# A minibinder against a PadR family transcriptional regulator from Gemmatimonadota

Target sequence: MGRREYLGEFEQVVLLALARLRGPAYGAEIHKEILERTGRDVSIPAVYVTLKRMERKGLVASEIADRPAGGHATRNYRILPVGQHALSQSRALLERLWDGLGLEGA

Starting binder: SNMTPKEKIKLIKKFLKKLEKLMKEDDVKGMQDLMYEVVNLLGWADEVAELMLEANKVGKQGDKKASIKAQHKLMKALKKDLKRQLKEAEKAAQ

Every structure and every effect on binding described here is computed, not measured.

## Helix 2, helix 3 and the loop between them

The first variant changes the binder's Leu42 to Tyr and Ala49 to Leu, and it ranks far lower than the starting design. Loop residue Leu42 originally makes a backbone hydrogen bond to the target's Arg75, while Ala49, in helix 3, rests against the target's Val49 and Lys52. The variant has no reliably predicted pose. Both swaps add bulk, so crowding is possible, but neither can be singled out. The starting sequence remains the working design.

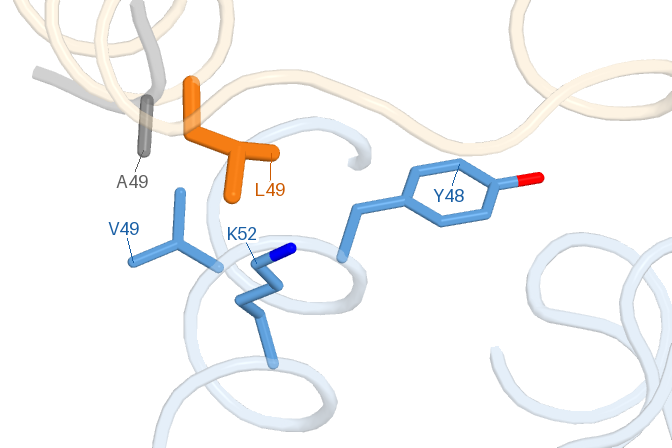
Ala49 to Leu beside the target's Tyr48, Val49 and Lys52, with the old side chain gray, the new one orange and target residues blue. Each close-up shows one of several predicted models, with close polar atoms joined by dashes; the text follows the consensus of the predictions, so the two can differ.

Swapping the binder's Asn40 to Gln and Trp44 to Leu is predicted to diminish binding. In helix 2, Gln40 keeps the hydrogen bond to the target's Tyr48 and the contact with Thr74, but misses the bond Asn40 makes to the backbone of the target's Arg75. In the loop, Trp44 lies against the target's Tyr48, Val49 and Lys52 and bonds to Lys52 through its backbone; Leu44 merely touches Lys52. Binder residues Val39 and Leu42 also lose their backbone bonds to Arg75. A longer amide and a smaller hydrophobe together seem to loosen this region, and both are dropped.

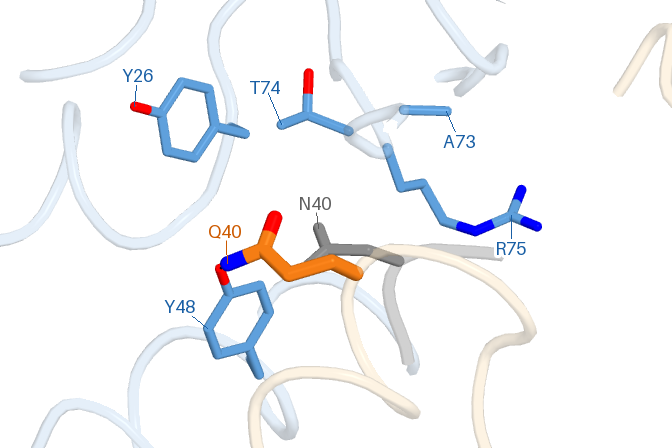
Asn40 to Gln among the target's Tyr26, Tyr48, Ala73, Thr74 and Arg75.

With the binder's Val39 changed to Ala and Ala45 to Met, the predicted effect is strongly negative. Val39, in helix 2, leans on the target's Tyr48 and offers a backbone bond to Arg75, whereas loop residue Ala45 only grazes the target's Lys52. No dependable complex emerges. Trimming Val39 could remove useful packing, or methionine could disturb the loop. The working design stays as it is.

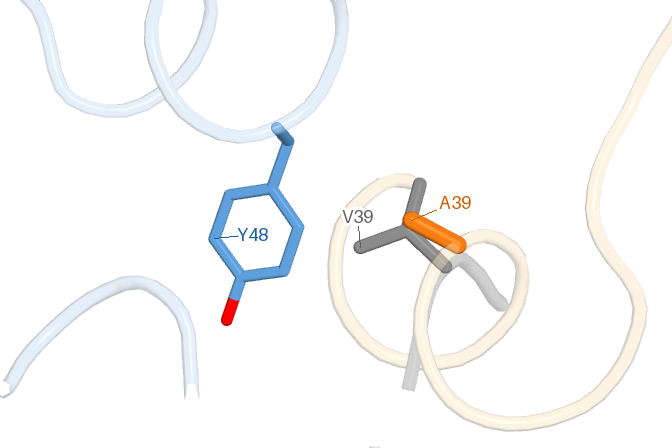
Val39 to Ala next to the target's Tyr48.

A variant taking the binder's Asp46 to Gln and Ala49 to Ser is predicted to bind far worse. Asp46, in helix 3, forms salt bridges with the target's Lys52 and Arg56, which neutral glutamine cannot do. Serine puts a hydroxyl where alanine meets the target's Val49 and Lys52. Lost charge pairing is a plausible cause, though the pose is too uncertain to confirm it. Neither swap is kept.

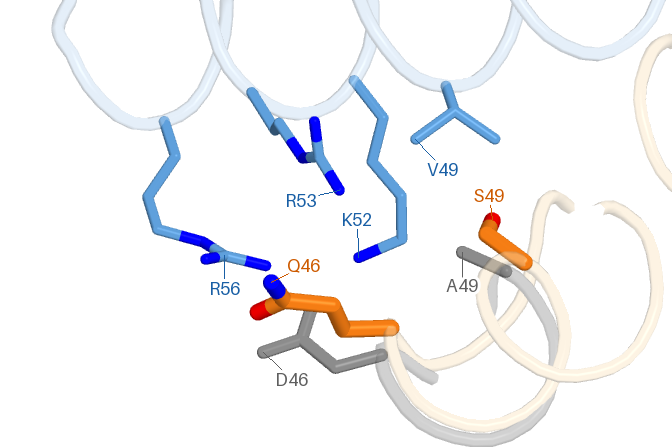
Asp46 to Gln and Ala49 to Ser, with the variant laid onto the earlier design's pose near the target's Val49, Lys52, Arg53 and Arg56.

## Contacts with the target's Ala73, Pro45 and nearby helix

Changing the binder's Leu41 to His and Met52 to Ile drops the ranking sharply. Leu41, in helix 2, touches the target's Ala73, and Met52, in helix 3, touches the target's Pro45. Both are nonpolar contacts. Histidine is more polar than leucine, and isoleucine is shorter and stiffer than methionine, so either might fit poorly. Without a trustworthy pose the cause stays open, and both are set aside.

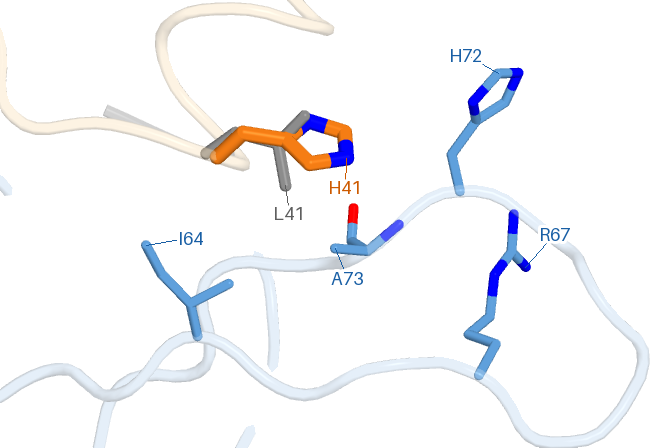
Leu41 to His near the target's Ile64, Arg67, His72 and Ala73.

The pairing of Leu41 to Ile with Asn56 to Asp in the binder is predicted to boost binding. Ile41 preserves the nonpolar contact with the target's Ala73. In helix 3, Asp56 still sits against the target's Pro45 and adds a hydrogen bond to the target's Ser43, whose hydroxyl is a natural partner for a carboxylate. The binder's Trp44 slips off the target's Val49. The new bond may contribute, but the credit belongs to the pair, and both swaps enter the working design.

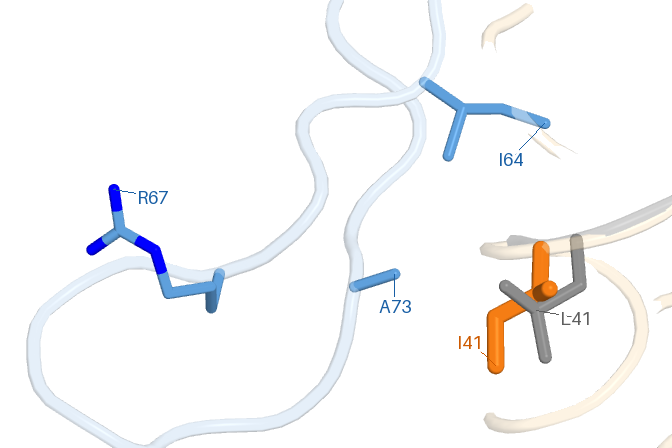
Leu41 to Ile near the target's Ile64, Arg67 and Ala73.

Next, the binder's Gly43 goes to Asn and Ala49 to Asp, and the variant ranks higher. Loop position 43 only brushes the target's Arg75, before and after. Asp49 retains contact with the target's Val49 and forms salt bridges with the target's Lys52 and Arg53, although the binder's Leu53 loses touch with Val49. An acid facing this basic patch is the likeliest explanation, even if a contribution from Asn43 cannot be excluded. Both swaps are carried forward.

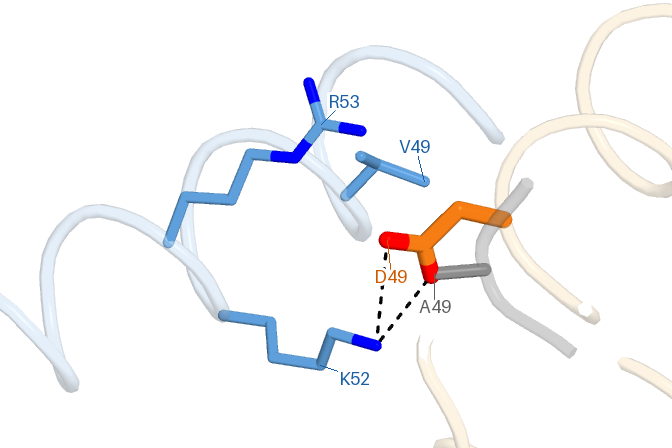
Ala49 to Asp facing the target's Val49, Lys52 and Arg53.

For the binder's Val39 to Tyr with Met52 to Asn, the predicted effect is heavily negative. Tyr39 keeps valine's contacts, adds packing against the target's Arg75 and hydrogen-bonds to the target's Tyr77. Asn52 reaches only the target's Pro45, where Met52 by now also covers Val49. The binder's Leu53 regains that valine, but Tyr36 leaves the target's Pro45 and Asn40 loses both its bond and its packing with the target's Tyr48. The large ring may displace its neighbours, or asparagine may be too polar for its surroundings. The variant is discarded.

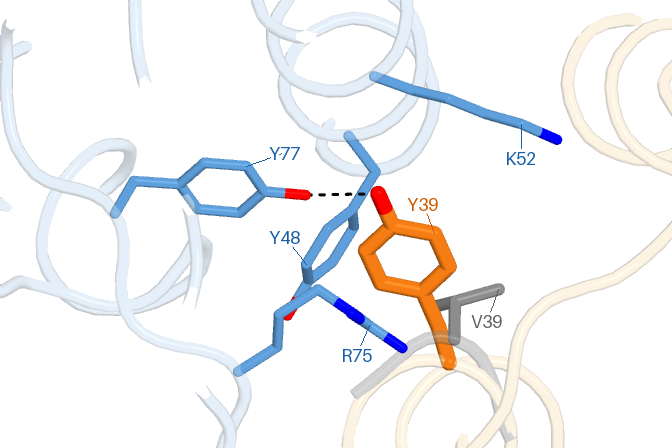
Val39 to Tyr among the target's Tyr48, Lys52, Arg75 and Tyr77.

Lengthening the binder's Asp49 to Glu, with no other swap, is predicted to diminish binding greatly. Glu49 keeps aspartate's partners, packs against the target's Lys52 and extends its salt bridges to the target's Arg56. The binder's Glu50 also pairs with the target's Arg53, while the binder's Leu53 trades the target's Pro45 for Val49. These mostly richer contacts do not explain the fall. The extra length may shift helix 3, and charge alone is evidently not enough. Asp49 stays.

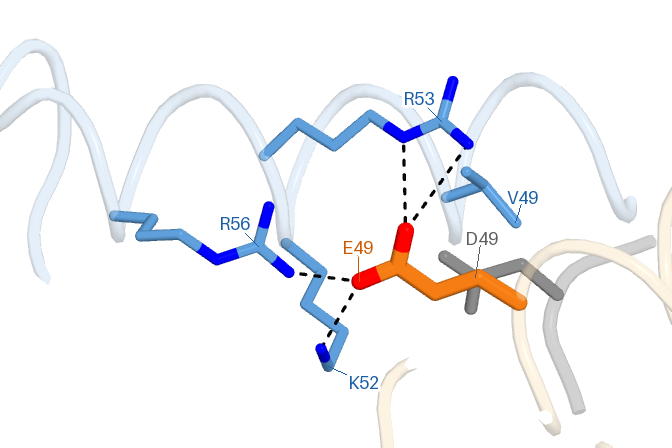
Asp49 to Glu facing the target's Val49, Lys52, Arg53 and Arg56.

The single swap of the binder's Met52 to Trp is predicted to bind better. Methionine touches the target's Pro45 and Val49; tryptophan holds both and also reaches the target's Tyr48, while the binder's Tyr36 gives up Pro45. The broad indole ring probably covers this nonpolar face more fully than a thin, flexible chain can. Trp52 joins the working design.

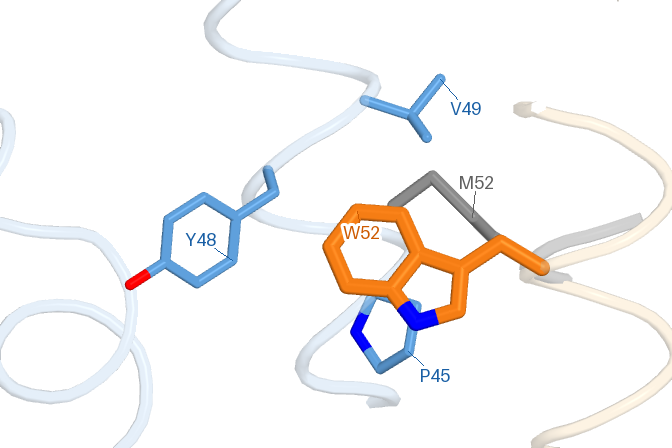
Met52 to Trp against the target's Pro45, Tyr48 and Val49.

## Around the target's His72, Tyr48 and Val49

Changing the binder's Glu37 to Asn leaves the ranking about level. Either side chain, projecting from helix 2, touches the target's His72. The negative charge thus appears to matter little here, and the working design keeps Glu37.

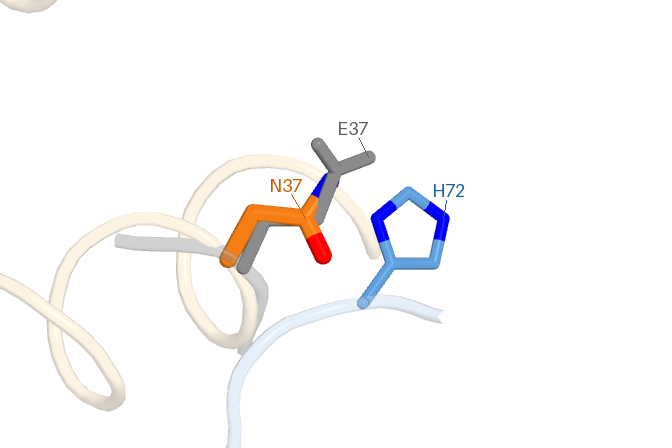
Glu37 to Asn beside the target's His72.

When the binder's Asn40 goes to Phe, the variant ranks lower. In the working design, Asn40 hydrogen-bonds to the target's Tyr48 and, through both side chain and backbone, to the backbone of Arg75. Phe40 lies against the target's Tyr26, Tyr48, Ala73 and Thr74 but makes none of those bonds. The binder's Asp49 gains packing on the target's Lys52, yet Glu37 leaves the target's His72, Ile41 leaves the target's Ile64 and Leu42 loses its bond to Arg75. Together with the glutamine variant, this suggests a site suited to a short amide, so Asn40 is retained.

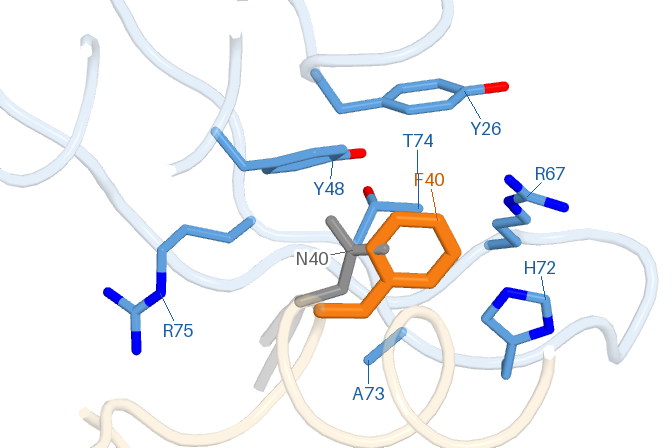
Asn40 to Phe among the target's Tyr26, Tyr48, Arg67, His72, Ala73, Thr74 and Arg75.

The binder's Asp49 to Thr has a negative predicted effect. Threonine still touches the target's Val49 but cannot form salt bridges with Lys52 and Arg53, and the binder's Asn40 and Trp44 stop packing against the target's Tyr48. Since this neutral residue and the longer glutamate both fall short, aspartate seems to offer the useful combination of charge and reach. It remains in place.

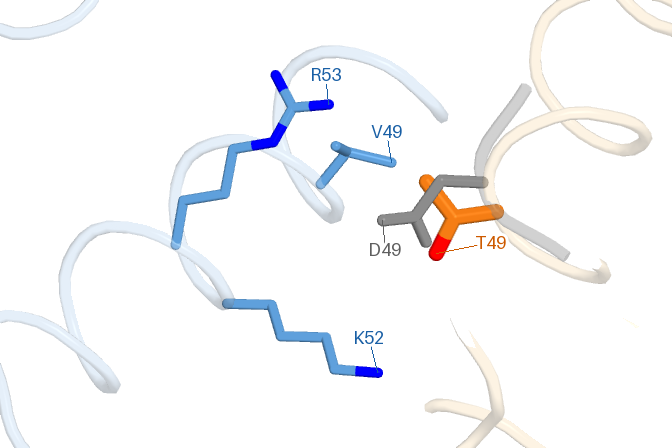
Asp49 to Thr facing the target's Val49, Lys52 and Arg53.

Combining the binder's Tyr36 to Phe with Lys60 to Leu makes little predicted difference. In helix 2, Phe36 keeps tyrosine's contacts with the target's Ile44 and Tyr48 and adds Pro45. In helix 3, Lys60 just skims the target's Ser43, and Leu60 has no lasting partner. Meanwhile the binder's Trp44 loses its packing on the target's Tyr48 and Lys52, and Asp49 its bridge to the target's Arg53. The tyrosine hydroxyl looks dispensable, though gains and losses may be cancelling. Neither swap is adopted.

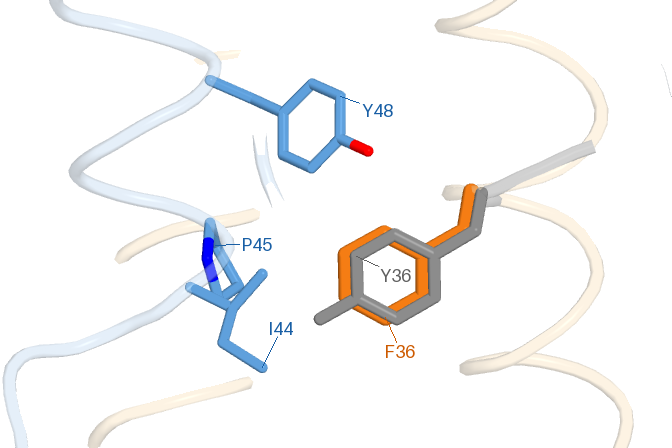
Tyr36 to Phe against the target's Ile44, Pro45 and Tyr48.

A variant with the binder's Glu37 to Asp and Ala45 to His ranks about the same as the working design. Asp37 turns the contact with the target's His72 into a hydrogen bond, and His45, like alanine, hardly meets the target's Lys52. The binder's Asn40 loses its backbone-to-backbone bond with the target's Arg75, perhaps offsetting any gain. The working design is unchanged.

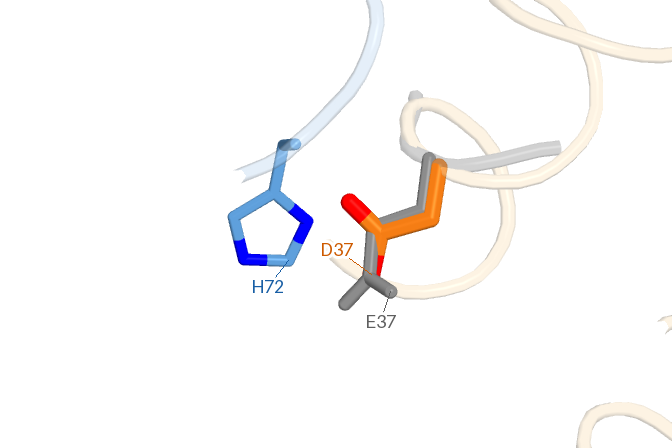
Glu37 to Asp beside the target's His72.

Taking the binder's Trp52 to Ile and Asp56 to Asn is predicted to bind much worse. Ile52 touches only the target's Val49, giving up Pro45 and Tyr48, while Asn56 keeps aspartate's bond to the target's Ser43 and its contact with Pro45. The binder's Met35 picks up Pro45 and Asn43 bonds to the target's Arg75, but the binder's Glu37, Ile41 and Leu53 lose the target's His72, Ile64 and Pro45, respectively. The missing ring is the more visible cause, although the charge lost at position 56 may also count. Both swaps are rejected.

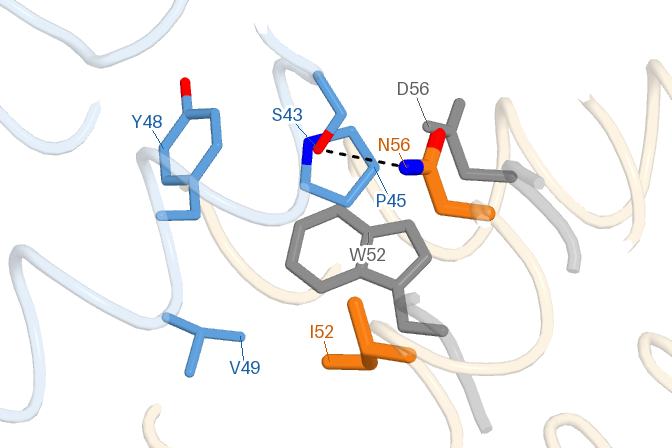
Trp52 to Ile and Asp56 to Asn near the target's Ser43, Pro45, Tyr48 and Val49.

## What the target favors

The best design carries Leu41 to Ile, Gly43 to Asn, Ala49 to Asp, Met52 to Trp and Asn56 to Asp. It ranks far higher than the start, and its interface is predicted with confidence.

Final binder: SNMTPKEKIKLIKKFLKKLEKLMKEDDVKGMQDLMYEVVNILNWADEVDELWLEADKVGKQGDKKASIKAQHKLMKALKKDLKRQLKEAEKAAQ

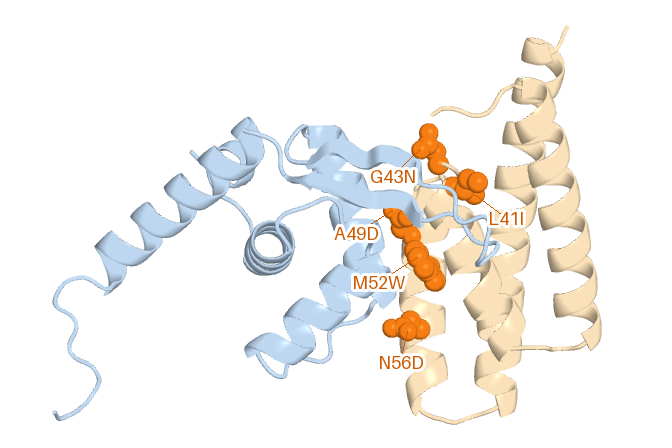
The whole final complex, with the target pale blue, the binder pale orange and side chains that differ from the start as orange spheres.

Over the target's Ile44, Pro45, Ala46, Tyr48 and Val49, the predictions favor broad nonpolar cover. The binder supplies it with tryptophan at 52, an aromatic ring at 36, and Val39, Trp44 and Leu53. Opposite the target's Lys52, Arg53 and Arg56, they favor short acids, the binder's Asp46 and Asp49.

Along the target's strand at Arg75, they favor the binder's Asn40 and intact backbone bonds from Val39 and Leu42, with nonpolar Ile41 against the target's Ile64 and Ala73. The binder's Asp56 meets the target's Ser43, though its benefit is never isolated. Binder position 37 tolerates each acid or amide tried.

The predictions argue against glutamate or threonine at binder position 49 and phenylalanine at 40. From paired swaps alone, they also caution against smaller side chains at 44 and 52, resizing Val39 and neutralizing Asp46. Added contacts are no guarantee of a higher rank, especially when the hydrogen bonds around the binder's Asn40 are lost along the way.